A leucine at the very end of a helix stands out in this site, where both CDR1 and CDR3 of the starting nanobody lean against it. It belongs to the target, a Sel1 repeat family protein from Zarconia navalis LEGE 11467.

Target: MSSILTTAQTAYDNGNYDRALQLLLPLAEAGHAEAQCLVGSIYHLGLGSIEPNEPEAEKWYTFASDRGHGLASNNLAALIGSSDRERAKALCQLAIAQGFRHAPNSF

Starting nanobody: QVQLQESGGGLVQPGGSLRLSCTASESNSPIFRMGWYRQISGKERELVARIFLGRNRIDYSDSVKGRFTITRDNTKNTVYLQMNSLKRGDTAVYYCNAFALPGYVIYDIWGQGTQVTVSS

Backbone model:
């Protein structure tokens, strides 16, 4: 599992997003929060050949956020901040509680 | 952190035109998407137009399609919103928005807003 996740993350870091998604999807479906967050990001931003898909991004970020993944909570806040500012603020606070160490989004 | 500087709002008669501009400050964080949202008094903020800087995709809300055009300055992190055939219903605060992506973190960056008033 860590070997497959490491391979997928290396592909992601190198811009090979279609390959990363291929490796990440089974891990995300199995409940691995880090994989769920990265799959969410691929759909959120429309990386590689993937068209942006905000409903799909929200789904995967929510799964990861529910598992305590602080980066996913932050990225979910960024996804919904234009339409649900109060929930986005709450998600930024949740991200901090979940160990997110970067400067939070402002809403 | 990326900051957005907006300009171009004002008062215009129905049928008139305005051009908004928004420049993202220089930074090491790549800008992935820029666009315009608006808030009509008493309503939630809504998309007007956005451009994905890496993939030549532009989204317009149905209410502005055919009247507004978003463009970018390829040499700088600047987007423009050309607003033609303005209607009273376009009166709103217009906010520039950008996504910055340092590493895996997505930052949703907002300008201070500029008032557009369409009134006879």

All structures and binding effects here are computed, not measured. Numbering runs sequentially along each chain and follows no antibody scheme. Every swap is made in the binder, and each variant is built on and compared with the reference, the best design so far.

Binder Arg33 in CDR1 forms a salt bridge with target Glu54. What does R33I do?

Result: Predicted affinity is about the same, and the reference stays. Ile33 rests against target Leu45, and some contacts shift elsewhere. The new nonpolar contact may offset the lost bridge.

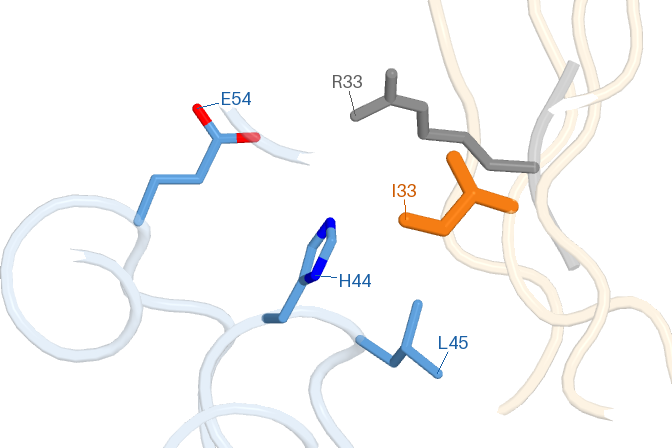
R33I near target His44, Leu45 and Glu54, with the old side chain gray, the new one orange and target residues blue. In every panel, a dashed line is a polar contact in that particular model; the text goes by what most predictions agree on, which may be fewer bonds.

Binder Tyr107 in CDR3 lies against target Ala103 and hydrogen-bonds to its backbone. How does Y107T fare?

Result: The calculation strongly disfavors it. The variant cannot be placed reliably on the target, so its contacts are unknown. Threonine may be too short to replace the ring.

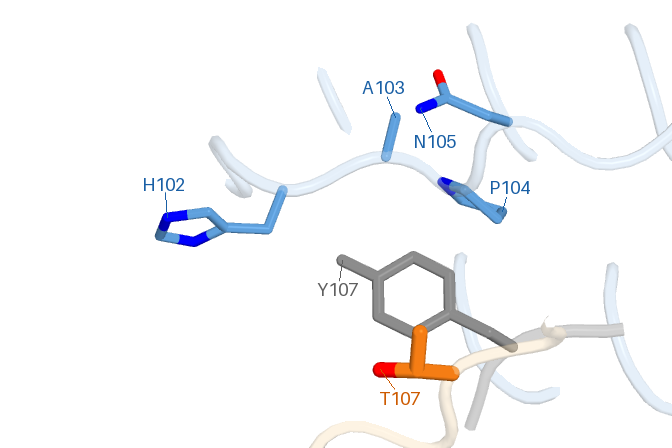
Y107T beside target His102, Ala103, Pro104 and Asn105.

Binder Arg50 in CDR2 pairs with target Glu54. Binder Tyr104 in CDR3 touches target Tyr12, Asp13 and Leu38, hydrogen-bonding to Asp13 and, through its backbone, Asn75. What follows from R50S with Y104H?

Result: The modelled interaction gets much weaker, and no dependable arrangement emerges. Losing the salt bridge, shrinking the ring or both could be responsible.

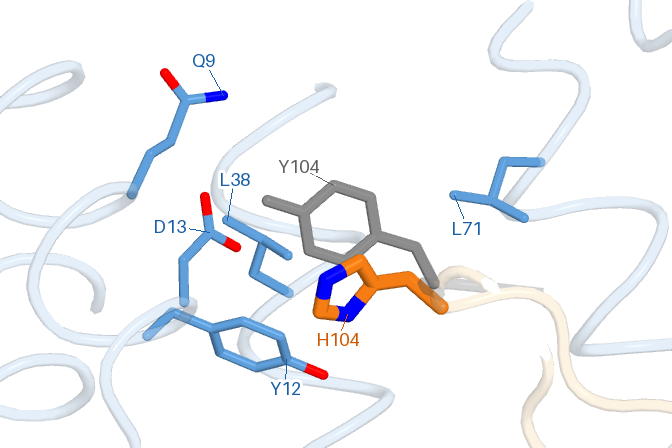
Y104H among target Tyr12, Asp13 and Leu38.

Binder Val105 in CDR3 nestles against target Leu71, Phe100 and His102, while binder Tyr107 meets target Ala103. What about V105T with Y107E?

Result: The pair is expected to reduce affinity greatly, and the complex is too uncertain to inspect. Both swaps add polarity against largely nonpolar partners, a plausible cost that cannot be divided between them.

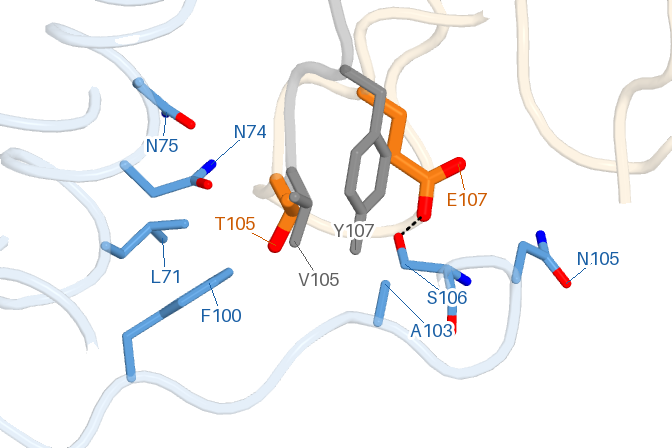
V105T and Y107E near target Leu71, Phe100 and Ala103.

Binder Phe52 in CDR2 sits against target Pro52. Does F52Y change anything?

Result: The calculation rates the two about equally, so phenylalanine stays. Tyr52 keeps target Pro52 and also reaches Leu45, apparently to little effect.

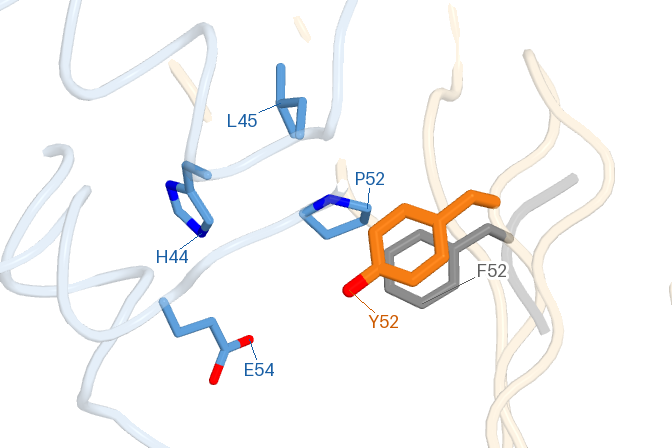
F52Y with target Leu45, Pro52 and Glu54.

Binder Arg55 in CDR2 pairs with target Glu51, touches Pro52 and hydrogen-bonds to the Gly46 and Ile50 backbones. Binder Ile106 in CDR3 contacts target His44, Leu45 and Asn75, and its backbone bonds to Asn74, Asn75 and Asn105. How do R55K and I106V fare together?

Result: The modelled interaction gets stronger, and this variant becomes the reference. Lys55 gives up the salt bridge but adds a bond to the backbone of target Gly48 and packing against Gly46. Val106 keeps the old contacts and adds target Ala78, while binder Phe99 gains target Leu45. Smaller side chains may allow a closer fit, though neither swap can be credited alone.

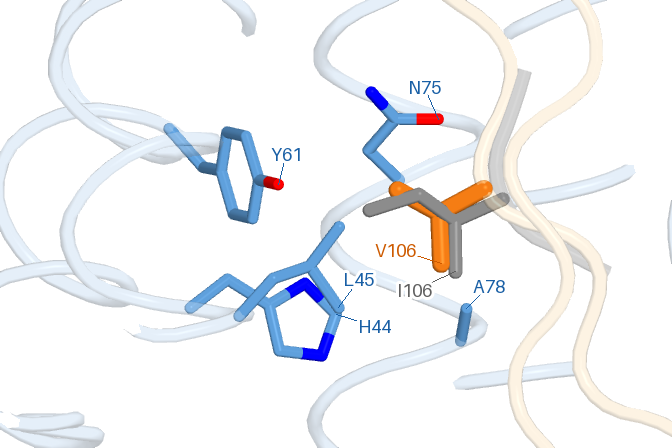
I106V amid target His44, Leu45, Asn75 and Ala78.

Binder Asp108 in CDR3 touches target Ala78 and Phe107, and its backbone bonds to target Asn105. What is the effect of D108N?

Result: It is expected to enhance affinity greatly and joins the reference. Asn108 keeps those contacts and adds hydrogen bonds to target Ser82 and the Ala78 backbone. Binder Phe99 also gains target Ala78, and binder Leu101 gains target Leu47. The likely reason is that an amide can donate hydrogen bonds, as a carboxylate cannot, and avoids burying a charge among neutral partners.

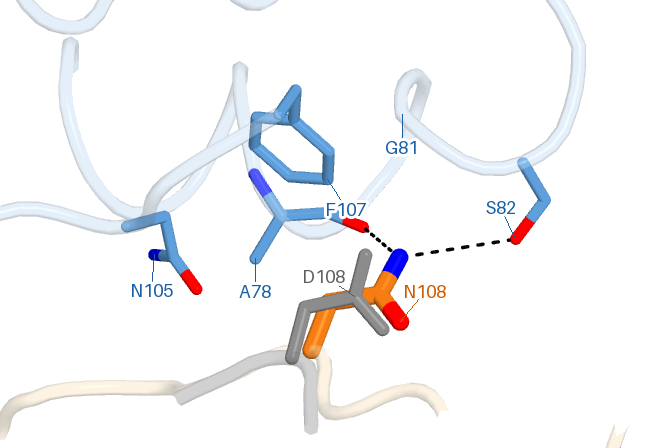
D108N beside target Ala78, Ser82, Asn105 and Phe107.

Binder Val105 still faces target Leu71, Phe100 and His102. What happens with V105N?

Result: This variant is strongly disfavored by the calculation. The asparagine retains target Leu71 and Phe100 but loses His102, and binder Leu101 leaves target Leu47. An amide probably sheds water here without finding hydrogen bonds in return.

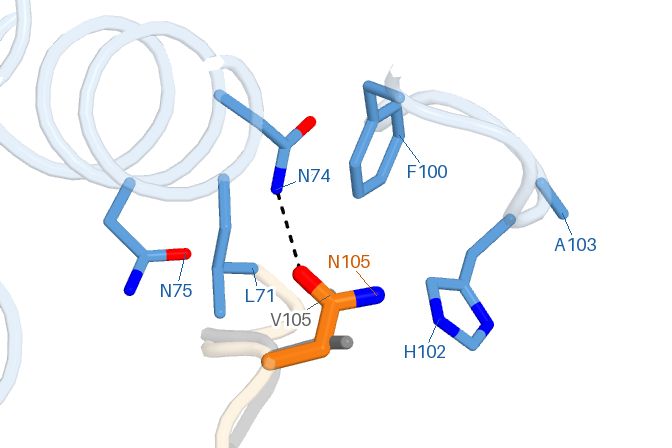
V105N facing target Leu71, Phe100 and His102.

Binder Tyr107 still packs against and bonds to target Ala103. How does Y107R compare?

Result: The modelled interaction gets weaker. Arg107 bonds to the backbones of target Ala103 and Pro104, but its packing moves to target Asn105. Binder framework Arg45 also comes near target Arg85. Losing the ring and bringing like charges together may outweigh the added bond.

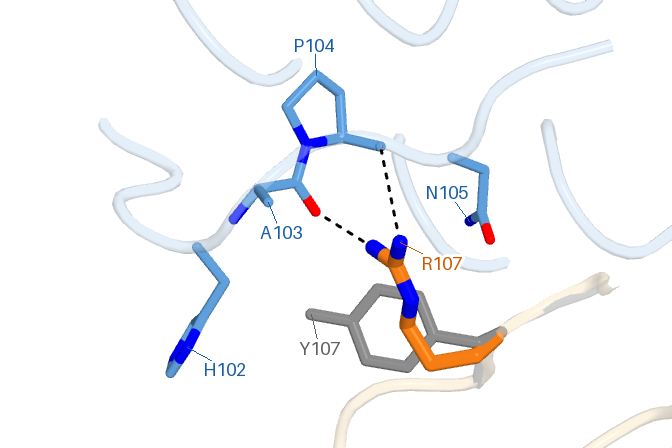
Y107R alongside target Ala103, Pro104 and Asn105.

Binder Tyr104 lies against target Tyr12, Asp13 and Leu38, with a hydrogen bond to Asp13. What does Y104R bring?

Result: The swap is favored by the calculation and carried forward. Arg104 forms salt bridges with target Asp13 and Glu34, lies along Gln9, Tyr12 and Leu38, and keeps the backbone bond to Asn75, although binder Val106 loses target His44. Arginine seems suited to this spot because its long stem preserves packing while its charged tip reaches the acids.

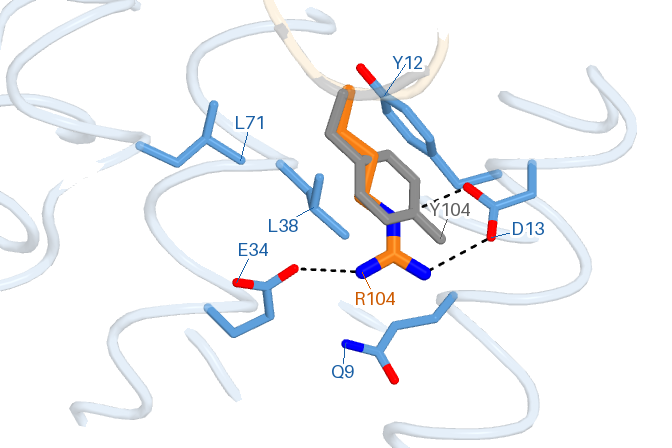
Y104R among target Gln9, Tyr12, Asp13, Glu34 and Leu38.

Binder Arg104 now bridges target Asp13 and Glu34, and binder Val105 contacts target Leu71, Phe100 and His102. What comes of R104P with V105L?

Result: Predicted affinity falls sharply. The proline touches target Tyr12, Leu38 and Leu71 but forms no salt bridges, while the leucine keeps valine's partners. Binder Tyr107 and Asn108 lose their bonds to target Ala103 and Ser82, respectively. Lost charge pairing and a distorted loop could both contribute.

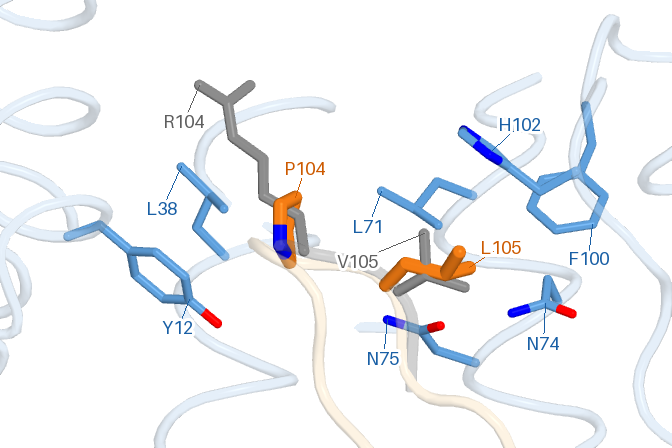
R104P and V105L near target Tyr12, Leu38, Leu71 and Phe100.

With binder Val105 against target Leu71, Phe100 and His102, what does V105R do?

Result: It is expected to reduce affinity. Arginine touches the same residues and binder Val106 regains target His44, but binder Tyr107 leaves target Ala103 and binder Asn108 loses its bond to target Ser82. The long, charged side chain may unsettle its neighbours.

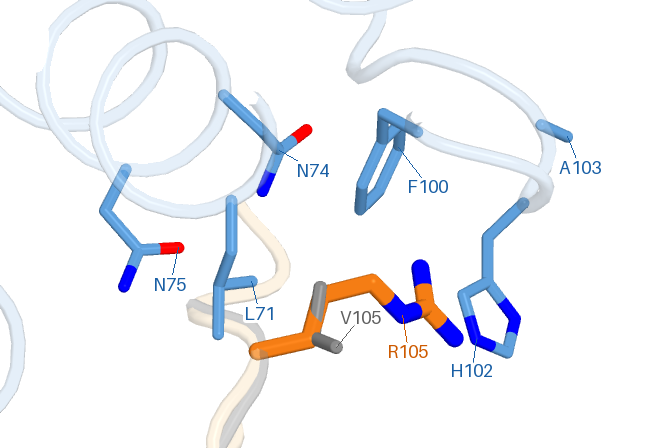
V105R with target Leu71, Phe100, His102 and Ala103.

Binder Phe32 in CDR1 rests on target Leu45 and Leu47, and the side chain of binder Asn108 bonds to target Ala78 and Ser82. How does F32Y with N108D turn out?

Result: The modelled interaction gets far weaker. Tyr32 keeps both leucines and adds a hydrogen bond to target Tyr17, while Asp108 loses the amide's bonds. The earlier D108N variant makes this reversal the likelier cause, though F32Y may contribute.

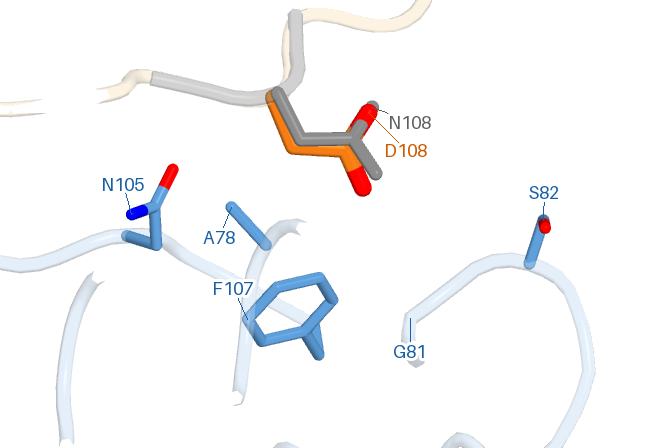
N108D beside target Ala78, Ser82 and Phe107.

The ring of binder Phe52 contacts target Pro52. What follows from F52N?

Result: Predicted affinity is essentially unchanged, and the reference stands. Asn52 still touches the target proline, and binder Arg33 gains a bond to the backbone of target His44. An aromatic ring appears dispensable here.

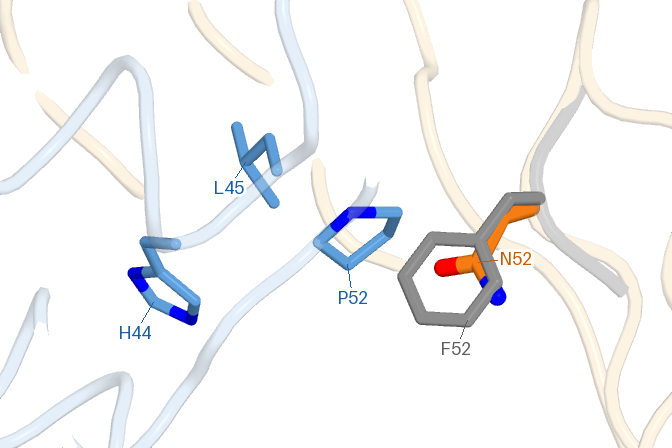
F52N near target His44, Leu45 and Pro52.

Binder Phe32 covers target Leu45 and Leu47, while binder Arg104 pairs with target Asp13 and Glu34. What about F32Y with R104M?

Result: The calculation heavily disfavors the pair. Tyr32 keeps the leucines, and Met104 touches target Tyr12, Leu38 and Leu71 without salt bridges. The missing charge is a plausible cause, but F32Y, untested alone, cannot be cleared.

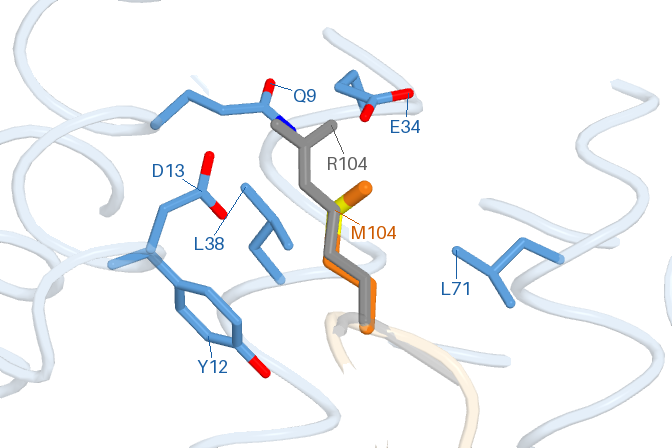
R104M among target Tyr12, Asp13, Glu34 and Leu38.

Binder Phe99 in CDR3 spans target His44, Leu45 and Ala78, and binder Val105 meets target Leu71, Phe100 and His102. How do F99L and V105L fare?

Result: Together they are expected to reduce affinity. Leu99 reaches only target His44, while Leu105 keeps valine's partners. Binder Val106 and Asn108 lose bonds to target Asn74 and Ser82, respectively, though the framework gains contacts with target Ser106 and Phe107. Either swap might shift how CDR3 sits.

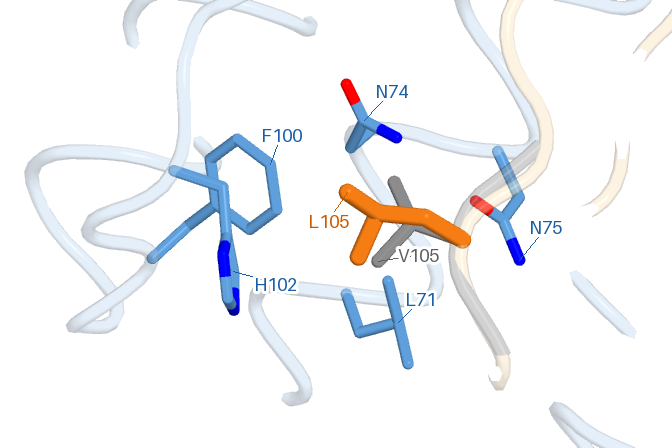
V105L near target Leu71, Asn74, Phe100 and His102.

Binder Val105 remains against target Leu71, Phe100 and His102. What is the effect of V105I?

Result: The modelled interaction holds about steady, and valine stays. Isoleucine makes the same contacts, probably because it shares valine's nonpolar character and branching next to the backbone.

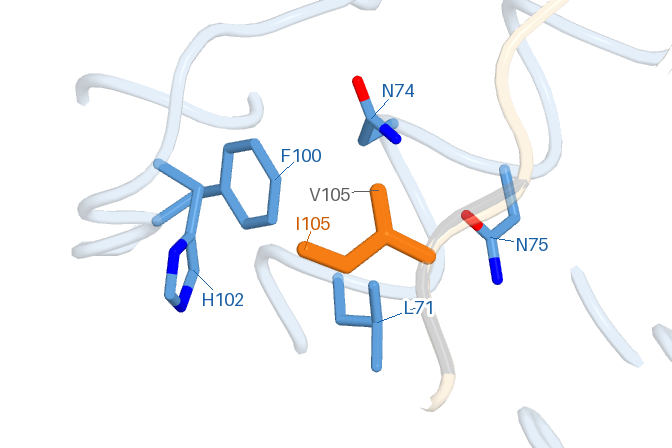
V105I facing target Leu71, Phe100 and His102.

Binder Phe52 still leans on target Pro52. What does F52R do?

Result: A large drop in affinity is predicted. Arg52 keeps that contact, but binder Arg50 loses its salt bridge with target Glu54. Since tyrosine and asparagine are tolerated here, extra positive charge in an already basic CDR2 is a likely cause.

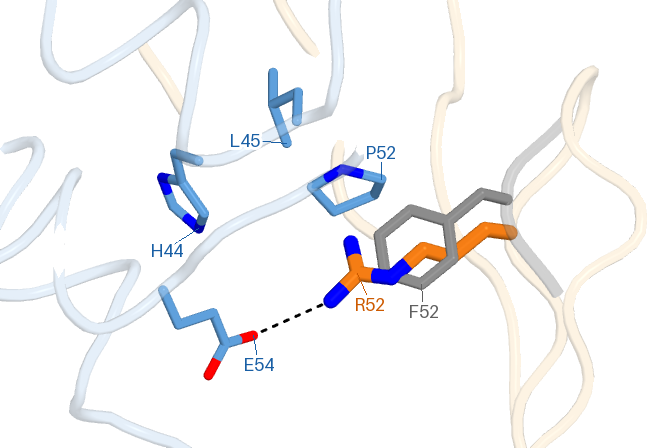
F52R with target Leu45, Pro52 and Glu54.

The best design overall carries R55K, Y104R, I106V and D108N. The calculation strongly favors it over the start and places its interface with confidence.

Final nanobody: QVQLQESGGGLVQPGGSLRLSCTASESNSPIFRMGWYRQISGKERELVARIFLGKNRIDYSDSVKGRFTITRDNTKNTVYLQMNSLKRGDTAVYYCNAFALPGRVVYNIWGQGTQVTVSS

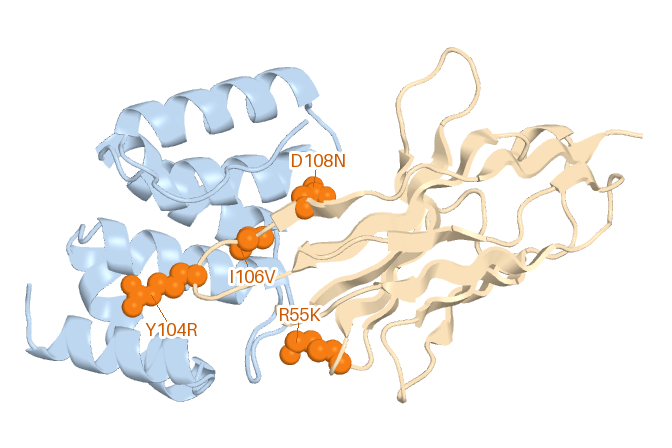
The whole final complex, with the target pale blue, the binder pale orange and side chains that differ from the start as orange spheres.

Against this target, the predictions favor an interface carried mainly by CDR3. They prefer arginine at binder position 104, reaching target Asp13 and Glu34, and valine or isoleucine at binder 105, against target Leu71, Phe100 and His102. Binder 107 does best as tyrosine beside target Ala103, and binder 108 as a neutral amide bonding to target Ala78 and Ser82. Binder Val106, whose backbone bonds to target asparagines, and binder Lys55, which grips a target loop, are favored as a pair. Binder Phe32, Phe99 and Leu101 supply nonpolar cover around target Leu45, while binder positions 33 and 52 allow some variation.

In the binder, the predictions argue against asparagine or arginine at 105, threonine or arginine at 107, aspartate at 108 and arginine at 52. Variants that remove Arg104 or shrink Phe99 are also disfavored, although those swaps appear only alongside others.